An aspartate on a helix, with leucine and methionine for neighbours, stands out in a largely nonpolar site on the ester cyclase from an Anaerolineales bacterium. Much of the remaining site consists of loops rich in proline, glycine and hydrophobic side chains. The binder is a nanobody, numbered sequentially along its chain rather than by an antibody scheme. All structures and outcomes here come from computation, not measurement.

Target sequence: MSSEQNKQIVRRFVAAGINGVDLATFDELVAEDVDFDAPPGLPRSREGWKQNRLLLQSGFPDAYWAEESVIGEGDTVVWRGVMTGTHTGDFFGIPATGRQIAVTATSMLRVQDGKIVWQRMNSDDLGMMTQLGVVTLPM

Starting nanobody: EVKLVESGGGLVQPGGSLRLSCAASGSILSFFLMGWYRQTPGKQRDLVADIIVIGFTNYGDSVKGRFTISRDNTKNTVYLQMNSLKPEDTAVYYCYGEVFRLFDYWGQGTQVTVSS

In silico complex, binder last:
């Protein structure tokens, strides 16, 4: 598939699967054995990714990933944007704080035969914890 | 101050059972992942079992089918039921907890000795 087609697959996945929490879109656009950047202890698979999204939903019901840019080369797509949300439930063991966050994330994905097969992500996790008030940075 | 406190270790005969527990205290944070590692002198700590807040578990190959990990999220406590114990299970067992990739915590360890 072309790099433009691969970019559109990723953009559809983010819009419907991630932002819309449409779990059927995971079945359409993500390989069953996808090697995604799972939190420790969560399986690296399509079903594990669905669970990861639902865990986030419980902590940030209004979670939204706003696209800033998407680039593609061959099978590789890089998505960059900002995740926003309000922390009103448990998030990976962190009890609700009521605080709002805005954190940047960059995701590198690979698409084969119309399906996402691999993903790695860097996000501003320390910034998130600081915004939630869970962490005070050392001097 | 976050502390992990293990209990339940001791001496047991081969084929016996022990139940370890580990309670987390000193923070309003819950651990997304809690678990157990074990270590014999001169060797690295090996994963025994871990469990995440929603119940997904992983086990080391040598303990599968014999050990069961569980947790009580309301008490911030993790348990390890160890059945069919063997001499090779003799080790110091360490409780481990992790909060969102940023903070990991270890207990002081509890000795488990399996001998006749």
């Amino acid at each position: 598939m072309s790099s433009e087609q691969n970019k559109q697959i990723v953009r559809r996945f983010v819009a419907a699967g991630i932002n819309g929490v449409d779990l059927a879109t995971f079945d359409e656009l993500v390989a069953e054995d996808v090697d995604f950047d799972a939190p420790p202890g969560l399986p690296r698979s399509r079903e594990g990714w669905k669970q990861n999204r639902l865990l986030l939903q419980s902590g940030f019901p209004d979670a939204y990933w706003a696209e800033e840019s998407v680039i593609g080369e061959g099978d590789t797509v890089v998505w960059r944007g900002v995740m926003t949300g309000t922390h009103t439930g448990d998030f990976f063991g962190i009890p609700a704080t009521g605080r709002q966050i805005a954190v940047t994330a960059t995701s590198m994905l690979r698409v084969q035969d119309g399906k996402i097969v691999w993903q790695r992500m860097n996000s501003d996790d320390l910034g998130m914890m600081t915004q939630l008030g869970v962490v005070t940075l050392p001097m | 101050e976050v502390k992990l406190v293990e209990s339940g270790g001791g001496l047991v005969q081969p084929g016996g059972s022990l139940r370890l527990s580990c309670a987390a205290s000193g923070s309003i944070l819950s651990f997304f992942l809690m678990g157990w590692y074990r270590q014999t002198p001169g060797k690295q700590r090996d994963l025994v079992a871990d469990i995440i807040v929603i119940g997904f578990t992983n086990y080391g190959d040598s303990v599968k089918g014999r050990f069961t990990i569980s947790r009580d999220n309301t008490k911030n406590t993790v348990y390890l039921q160890m059945n069919s114990l063997k001499p090779e299970d003799t080790a110091v067992y360490y409780c481990y907890g992790e909060v969102f990739r940023l903070f990991d915590y270890w207990g002081q360890g509890t000795q488990v000795t399996v001998s006749s």

At the start, the binder's CDR1 rests L29 on target I94 and V134, and F32 on target P39, L55 and F92. CDR2 covers target G41 to P43 and L55, while CDR3 reaches target F91, F92 and the helix bearing that aspartate, D125. Each trial edits the reference, the best design so far, and is compared with it. All edits are to the binder.

## Trial 1: F56R and F100Y

Together, F56R and F100Y are expected to hurt. In the reference, binder F56 lies on target L42 and P43, and binder F100 sits among target F91, F92, D125, M128 and M129. Arginine may suit the leucine and proline surface poorly, but the variant has no reliable pose to confirm this.

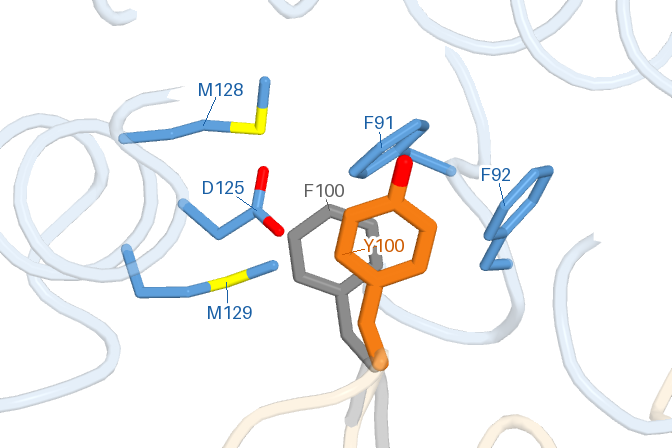
Binder edit F100Y, with the old side chain in gray, the new in orange, and target F91, F92, D125, M128 and M129 in blue. These views use one predicted model apiece and draw its polar contacts as dashes; a bond that most other predictions lack is treated as absent in the text.

## Trial 2: S30R and N58K

S30R with N58K gives a poorer predicted binder. Binder S30 shares a backbone hydrogen bond with target G93, while binder N58 only grazes target G41. Both edits put long, positive side chains near glycine-containing loops. The variant's placement is uncertain, and the old contacts do not explain the decline.

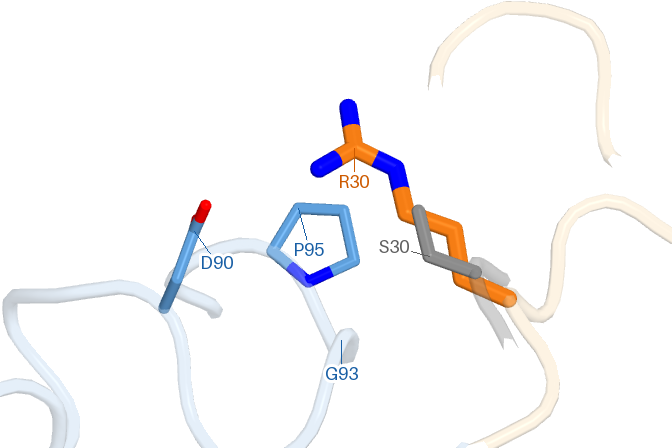
Binder edit S30R beside target D90, G93 and P95.

## Trial 3: L29S and F103A

The pair L29S and F103A is predicted to be damaging. Binder L29 leans on target I94 and V134, and binder F103 on target V135. No dependable pose emerges, but shortening both side chains plausibly uncovers this hydrophobic patch.

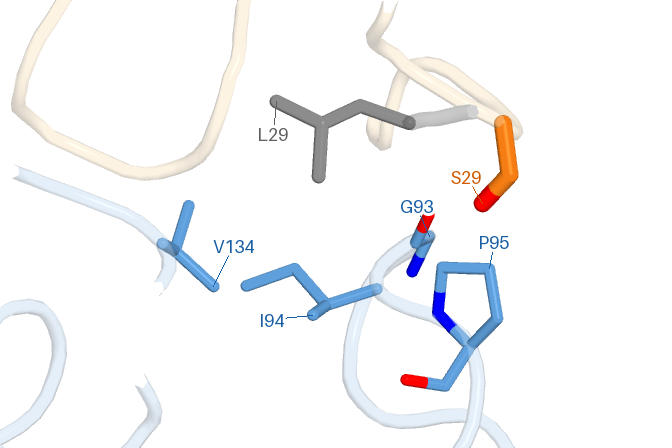
L29S near target G93, I94, P95 and V134, with the variant overlaid on the reference pose.

## Trial 4: V53A and L102I

Combining V53A and L102I is computed to be favorable, and both edits enter the reference. Binder position 53 has no persistent target contact before or after, and I102 meets target D125 and M129 as leucine did. Packing is lost between binder S30 and target G93, and between binder F32 and target P39. These contacts leave the gain unexplained.

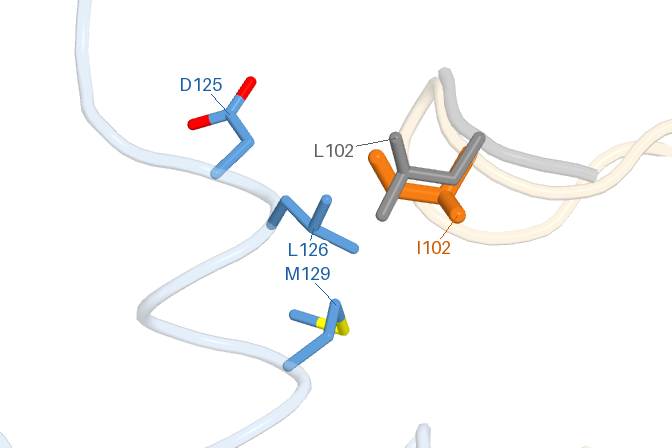
Binder edit L102I beside target D125, L126 and M129.

## Trial 5: L29K, F32Y and F56I

With L29K, F32Y and F56I, the design is expected to be a weaker binder. The original side chains cover mostly nonpolar ground: target I94 and V134 for L29, L55 and F92 for F32, and L42, P43 and Q51 for F56. The new charge or the lost ring could be responsible, though the variant cannot be placed reliably.

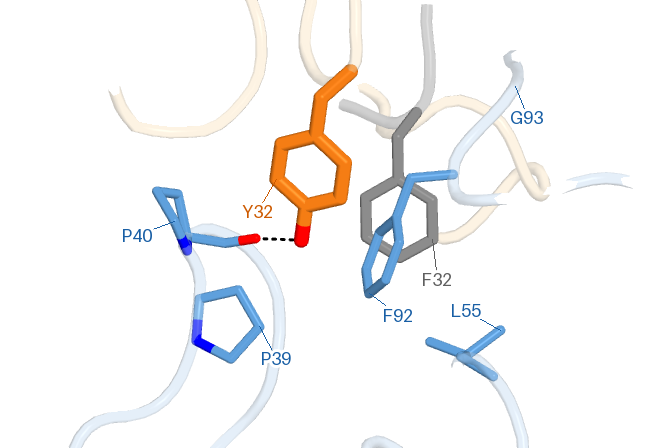
Binder edit F32Y among target P39, P40, L55, F92 and G93.

## Trial 6: L33I, I54V and R101Y

L33I, I54V and R101Y are together predicted to be severely damaging. Binder L33 brushes target P40 and G41, binder I54 touches target L55, and binder R101 hydrogen bonds to the backbone of target D37. Valine may fall short of L55 and tyrosine may fit poorly in arginine's place, but the new geometry is unresolved.

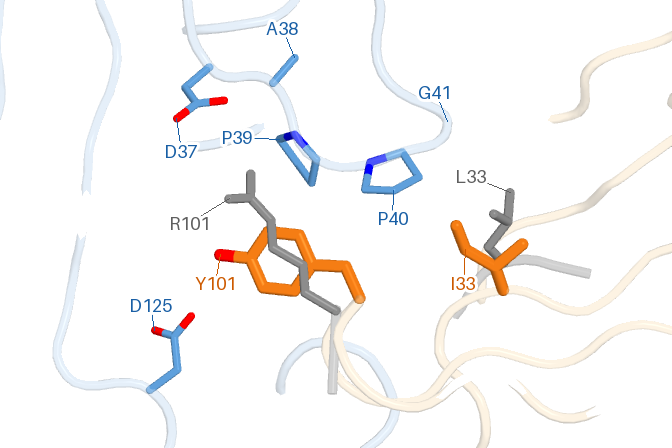
Binder edits R101Y and L33I with target D37 to G41 and D125.

## Trial 7: S30R, I54V and F100Y

The combination of S30R, I54V and F100Y is computed to be unfavorable. These positions face target G93, L55 and the cluster around F91 and M129, respectively. Each edit has already appeared in a losing set, but never alone, and without a trustworthy pose none can be singled out.

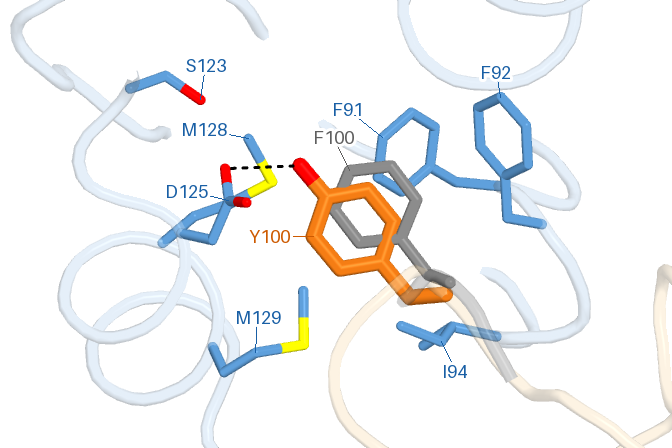
Binder edit F100Y with target residues including F91, F92, D125 and M129.

## Trial 8: F32Y, R101L and I102Y

F32Y, R101L and I102Y are predicted to be tolerated, leaving the design about level, so the reference stays. Binder Y32 gives up target L55, keeps F92 and hydrogen bonds to the P40 backbone. Binder L101 exchanges the bond to target D37 for nonpolar contact with P40 and F92. Binder Y102 hydrogen bonds to target D125 but leaves M129.

Nearby, binder F100 trades packing against target F92 for a backbone hydrogen bond, and binder L29 loses target V134. The gains and losses appear to cancel, perhaps because new hydrogen bonds largely replace ones made with water.

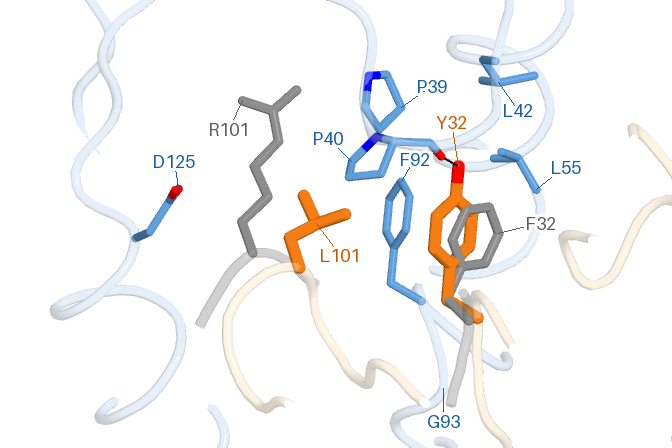
Binder edits F32Y and R101L with target residues including P40, L55 and F92.

## Trial 9: S30K, I52D and F100M

S30K, I52D and F100M yield a far poorer predicted binder, with no settled pose. Binder I52 lies against target G41 and L42, where aspartate would probably shed water without finding a positive partner. Methionine also removes the ring beside target F91 and F92, while lysine adds charge near target G93.

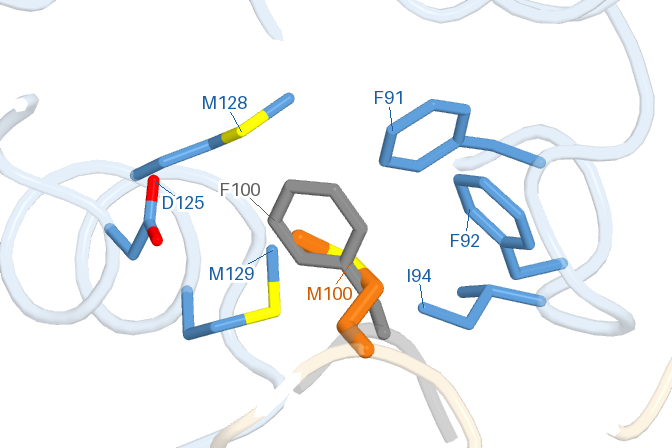
Binder edit F100M among target F91, F92, I94, D125, M128 and M129.

## Trial 10: L29A, F56Y and F100M

Introducing L29A, F56Y and F100M is expected to hurt greatly. Alanine has less reach toward target I94 and V134, and tyrosine adds a hydroxyl near target L42, P43 and Q51. The pose is uncertain, but a second steep decline involving F100M suggests that the target's phenylalanines prefer a rigid aromatic partner.

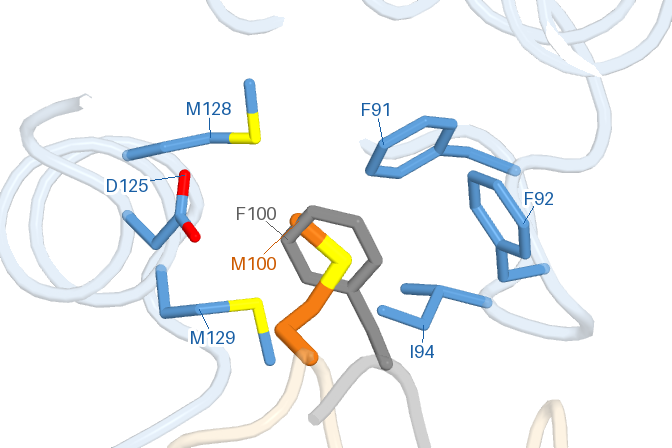
Binder edit F100M with target residues including F91, F92, M128 and M129.

## Trial 11: L29F, L33M and F56W

The variant carrying L29F, L33M and F56W is expected to be a weaker binder. All stay hydrophobic, with larger side chains facing target I94 and L42 and a more flexible one near target P40. No reliable model shows a clash, but shape may matter here as well as greasiness.

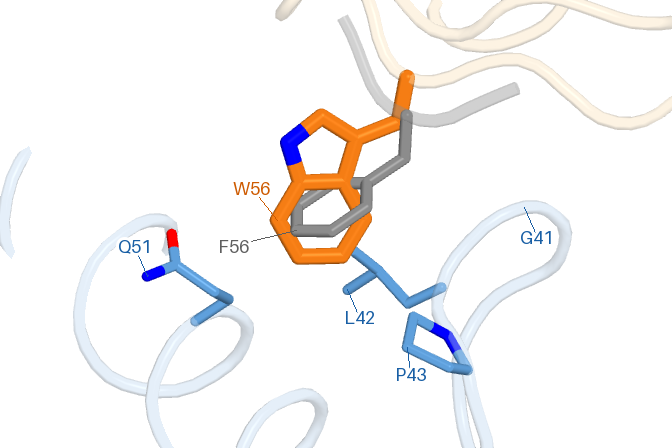
Binder edit F56W beside target G41, L42, P43 and Q51.

## Trial 12: E98I and F100N

E98I plus F100N is computed to be strongly unfavorable. Binder E98 hardly reaches target P40, whereas binder F100 nestles among the target's phenylalanines and methionines. Small, polar asparagine seems the likelier cause, although the edits are not separated and the new contacts are unknown.

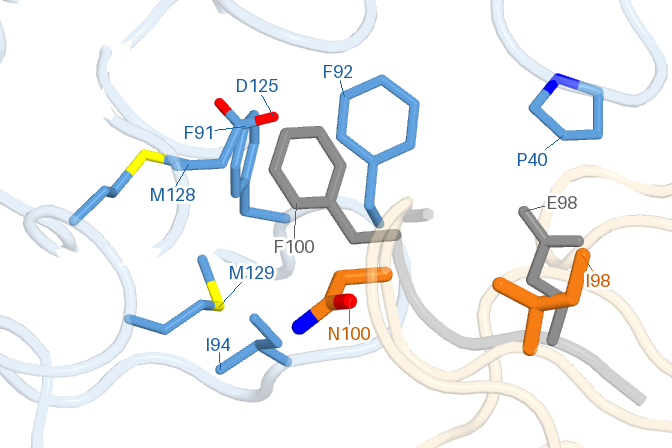
Binder edits F100N and E98I with target residues including P40, F91, F92 and M129.

## Trial 13: I52S and E98A

Pairing I52S with E98A is predicted to be damaging. Serine puts a hydroxyl where isoleucine meets target G41 and L42, and alanine removes an acid at the fringe of target P40. Polarity against that nonpolar loop may be costly, though the variant's pose is unresolved.

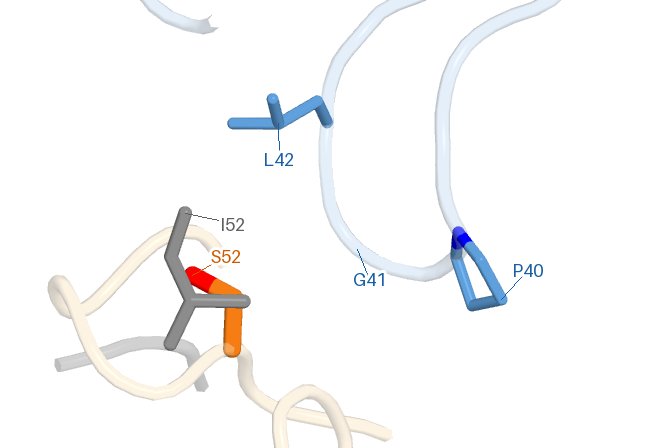
Binder edit I52S beside target P40, G41 and L42.

## Trial 14: I52S and N58E

I52S with N58E is expected to make a much weaker binder. Serine again replaces a nonpolar partner of target G41 and L42, now with an added acid at a position that skims G41. Placement is unreliable, but the result fits a loop that disfavors polar or charged neighbours.

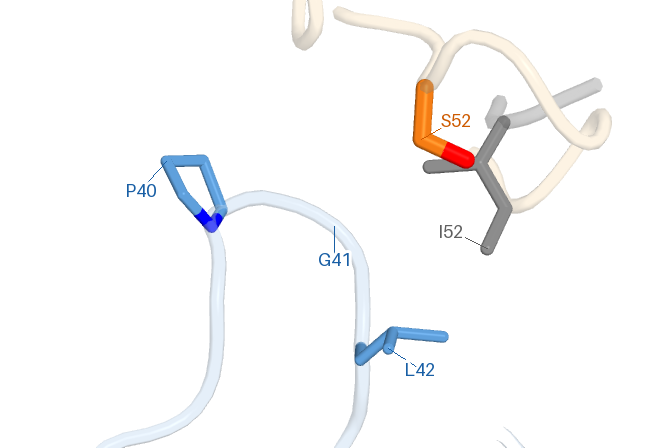
Binder edit I52S with the target loop from P40 to L42.

## Trial 15: F100Y and I102F

F100Y and I102F together are predicted to be advantageous, and the variant becomes the reference. Binder Y100 keeps target F91, F92, M128 and M129 but leaves D125. Binder F102 retains target D125 and M129 and extends to L126 and V135, while binder L29 loses target V134. Broader hydrophobic coverage may contribute, though neither edit is isolated. F100Y's presence in earlier losing sets evidently does not rule it out.

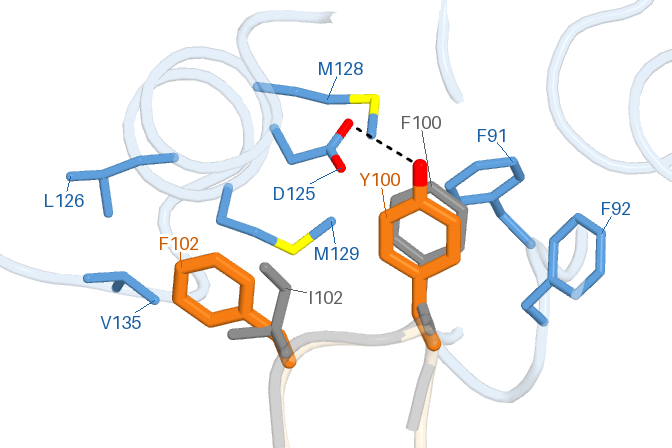
Binder edits F100Y and I102F with target F91, F92, D125, L126, M128, M129 and V135.

## Trial 16: I52A, E98A and F102I

I52A, E98A and F102I produce a far better predicted binder, and all are kept. Binder A52 holds target G41 but releases L42, A98 has no lasting target contact, and I102 withdraws to target D125 and M129. Meanwhile, binder F32 gains target G41 and L42, and binder L33 settles onto target P40.

Smaller side chains at binder positions 52 and 98 may let this target loop sit closer to CDR1. The contrast with trial 13 suggests that alanine suits position 52 better than serine, although those variants also differ at position 100.

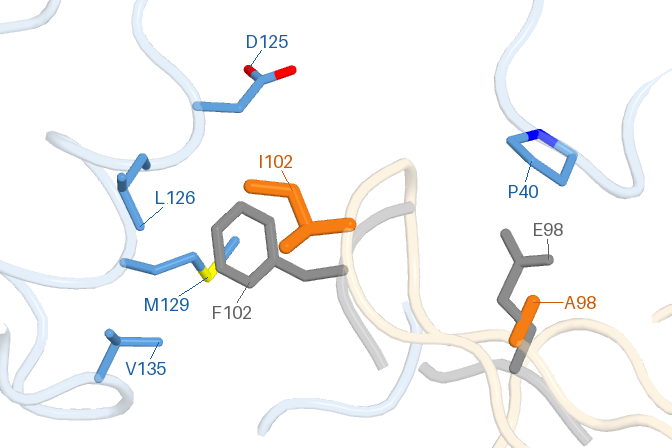
Binder edits F102I and E98A with target P40, D125, L126, M129 and V135.

## What the target wants

The best design overall comes from trial 16. It carries I52A, V53A, E98A, F100Y and L102I, has a confidently modelled interface, and is a far better predicted binder than the start.

Final nanobody: EVKLVESGGGLVQPGGSLRLSCAASGSILSFFLMGWYRQTPGKQRDLVADIAAIGFTNYGDSVKGRFTISRDNTKNTVYLQMNSLKPEDTAVYYCYGAVYRIFDYWGQGTQVTVSS

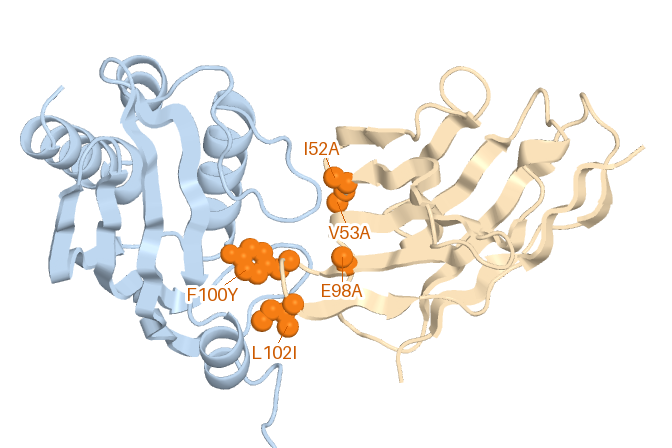
The final complex, with the target in pale blue, the binder in pale orange and side chains that differ from the start as orange spheres.

The predictions favor a mostly nonpolar face built around aromatic rings. Binder Y100 meets target P39, F91 and F92, binder F32 spans target G41, L42, L55 and F92, and binder F56 covers target L42, P43 and Q51. Binder F103 adds a ring against target M129, V134 and V135. Aliphatic side chains complete the surface: binder L29 and V99 on target I94, L33 on P40 and G41, I54 on L55, and I102 on D125 and M129.

The polar anchors are binder S30's backbone bond to target G93 and binder R101's hydrogen bond and salt bridge to target D37. Conspicuous as target D125 is, the variant that hydrogen bonds to it shows no net predicted gain.

On the binder, the predictions favor phenylalanine or tyrosine at 100 and, in combination, alanines at 52, 53 and 98. They weigh against serine or aspartate at 52, methionine or asparagine at 100, replacing L29 or F56, and adding charge to CDR1 or CDR2. Because every trial combines edits, each of these preferences remains an inference.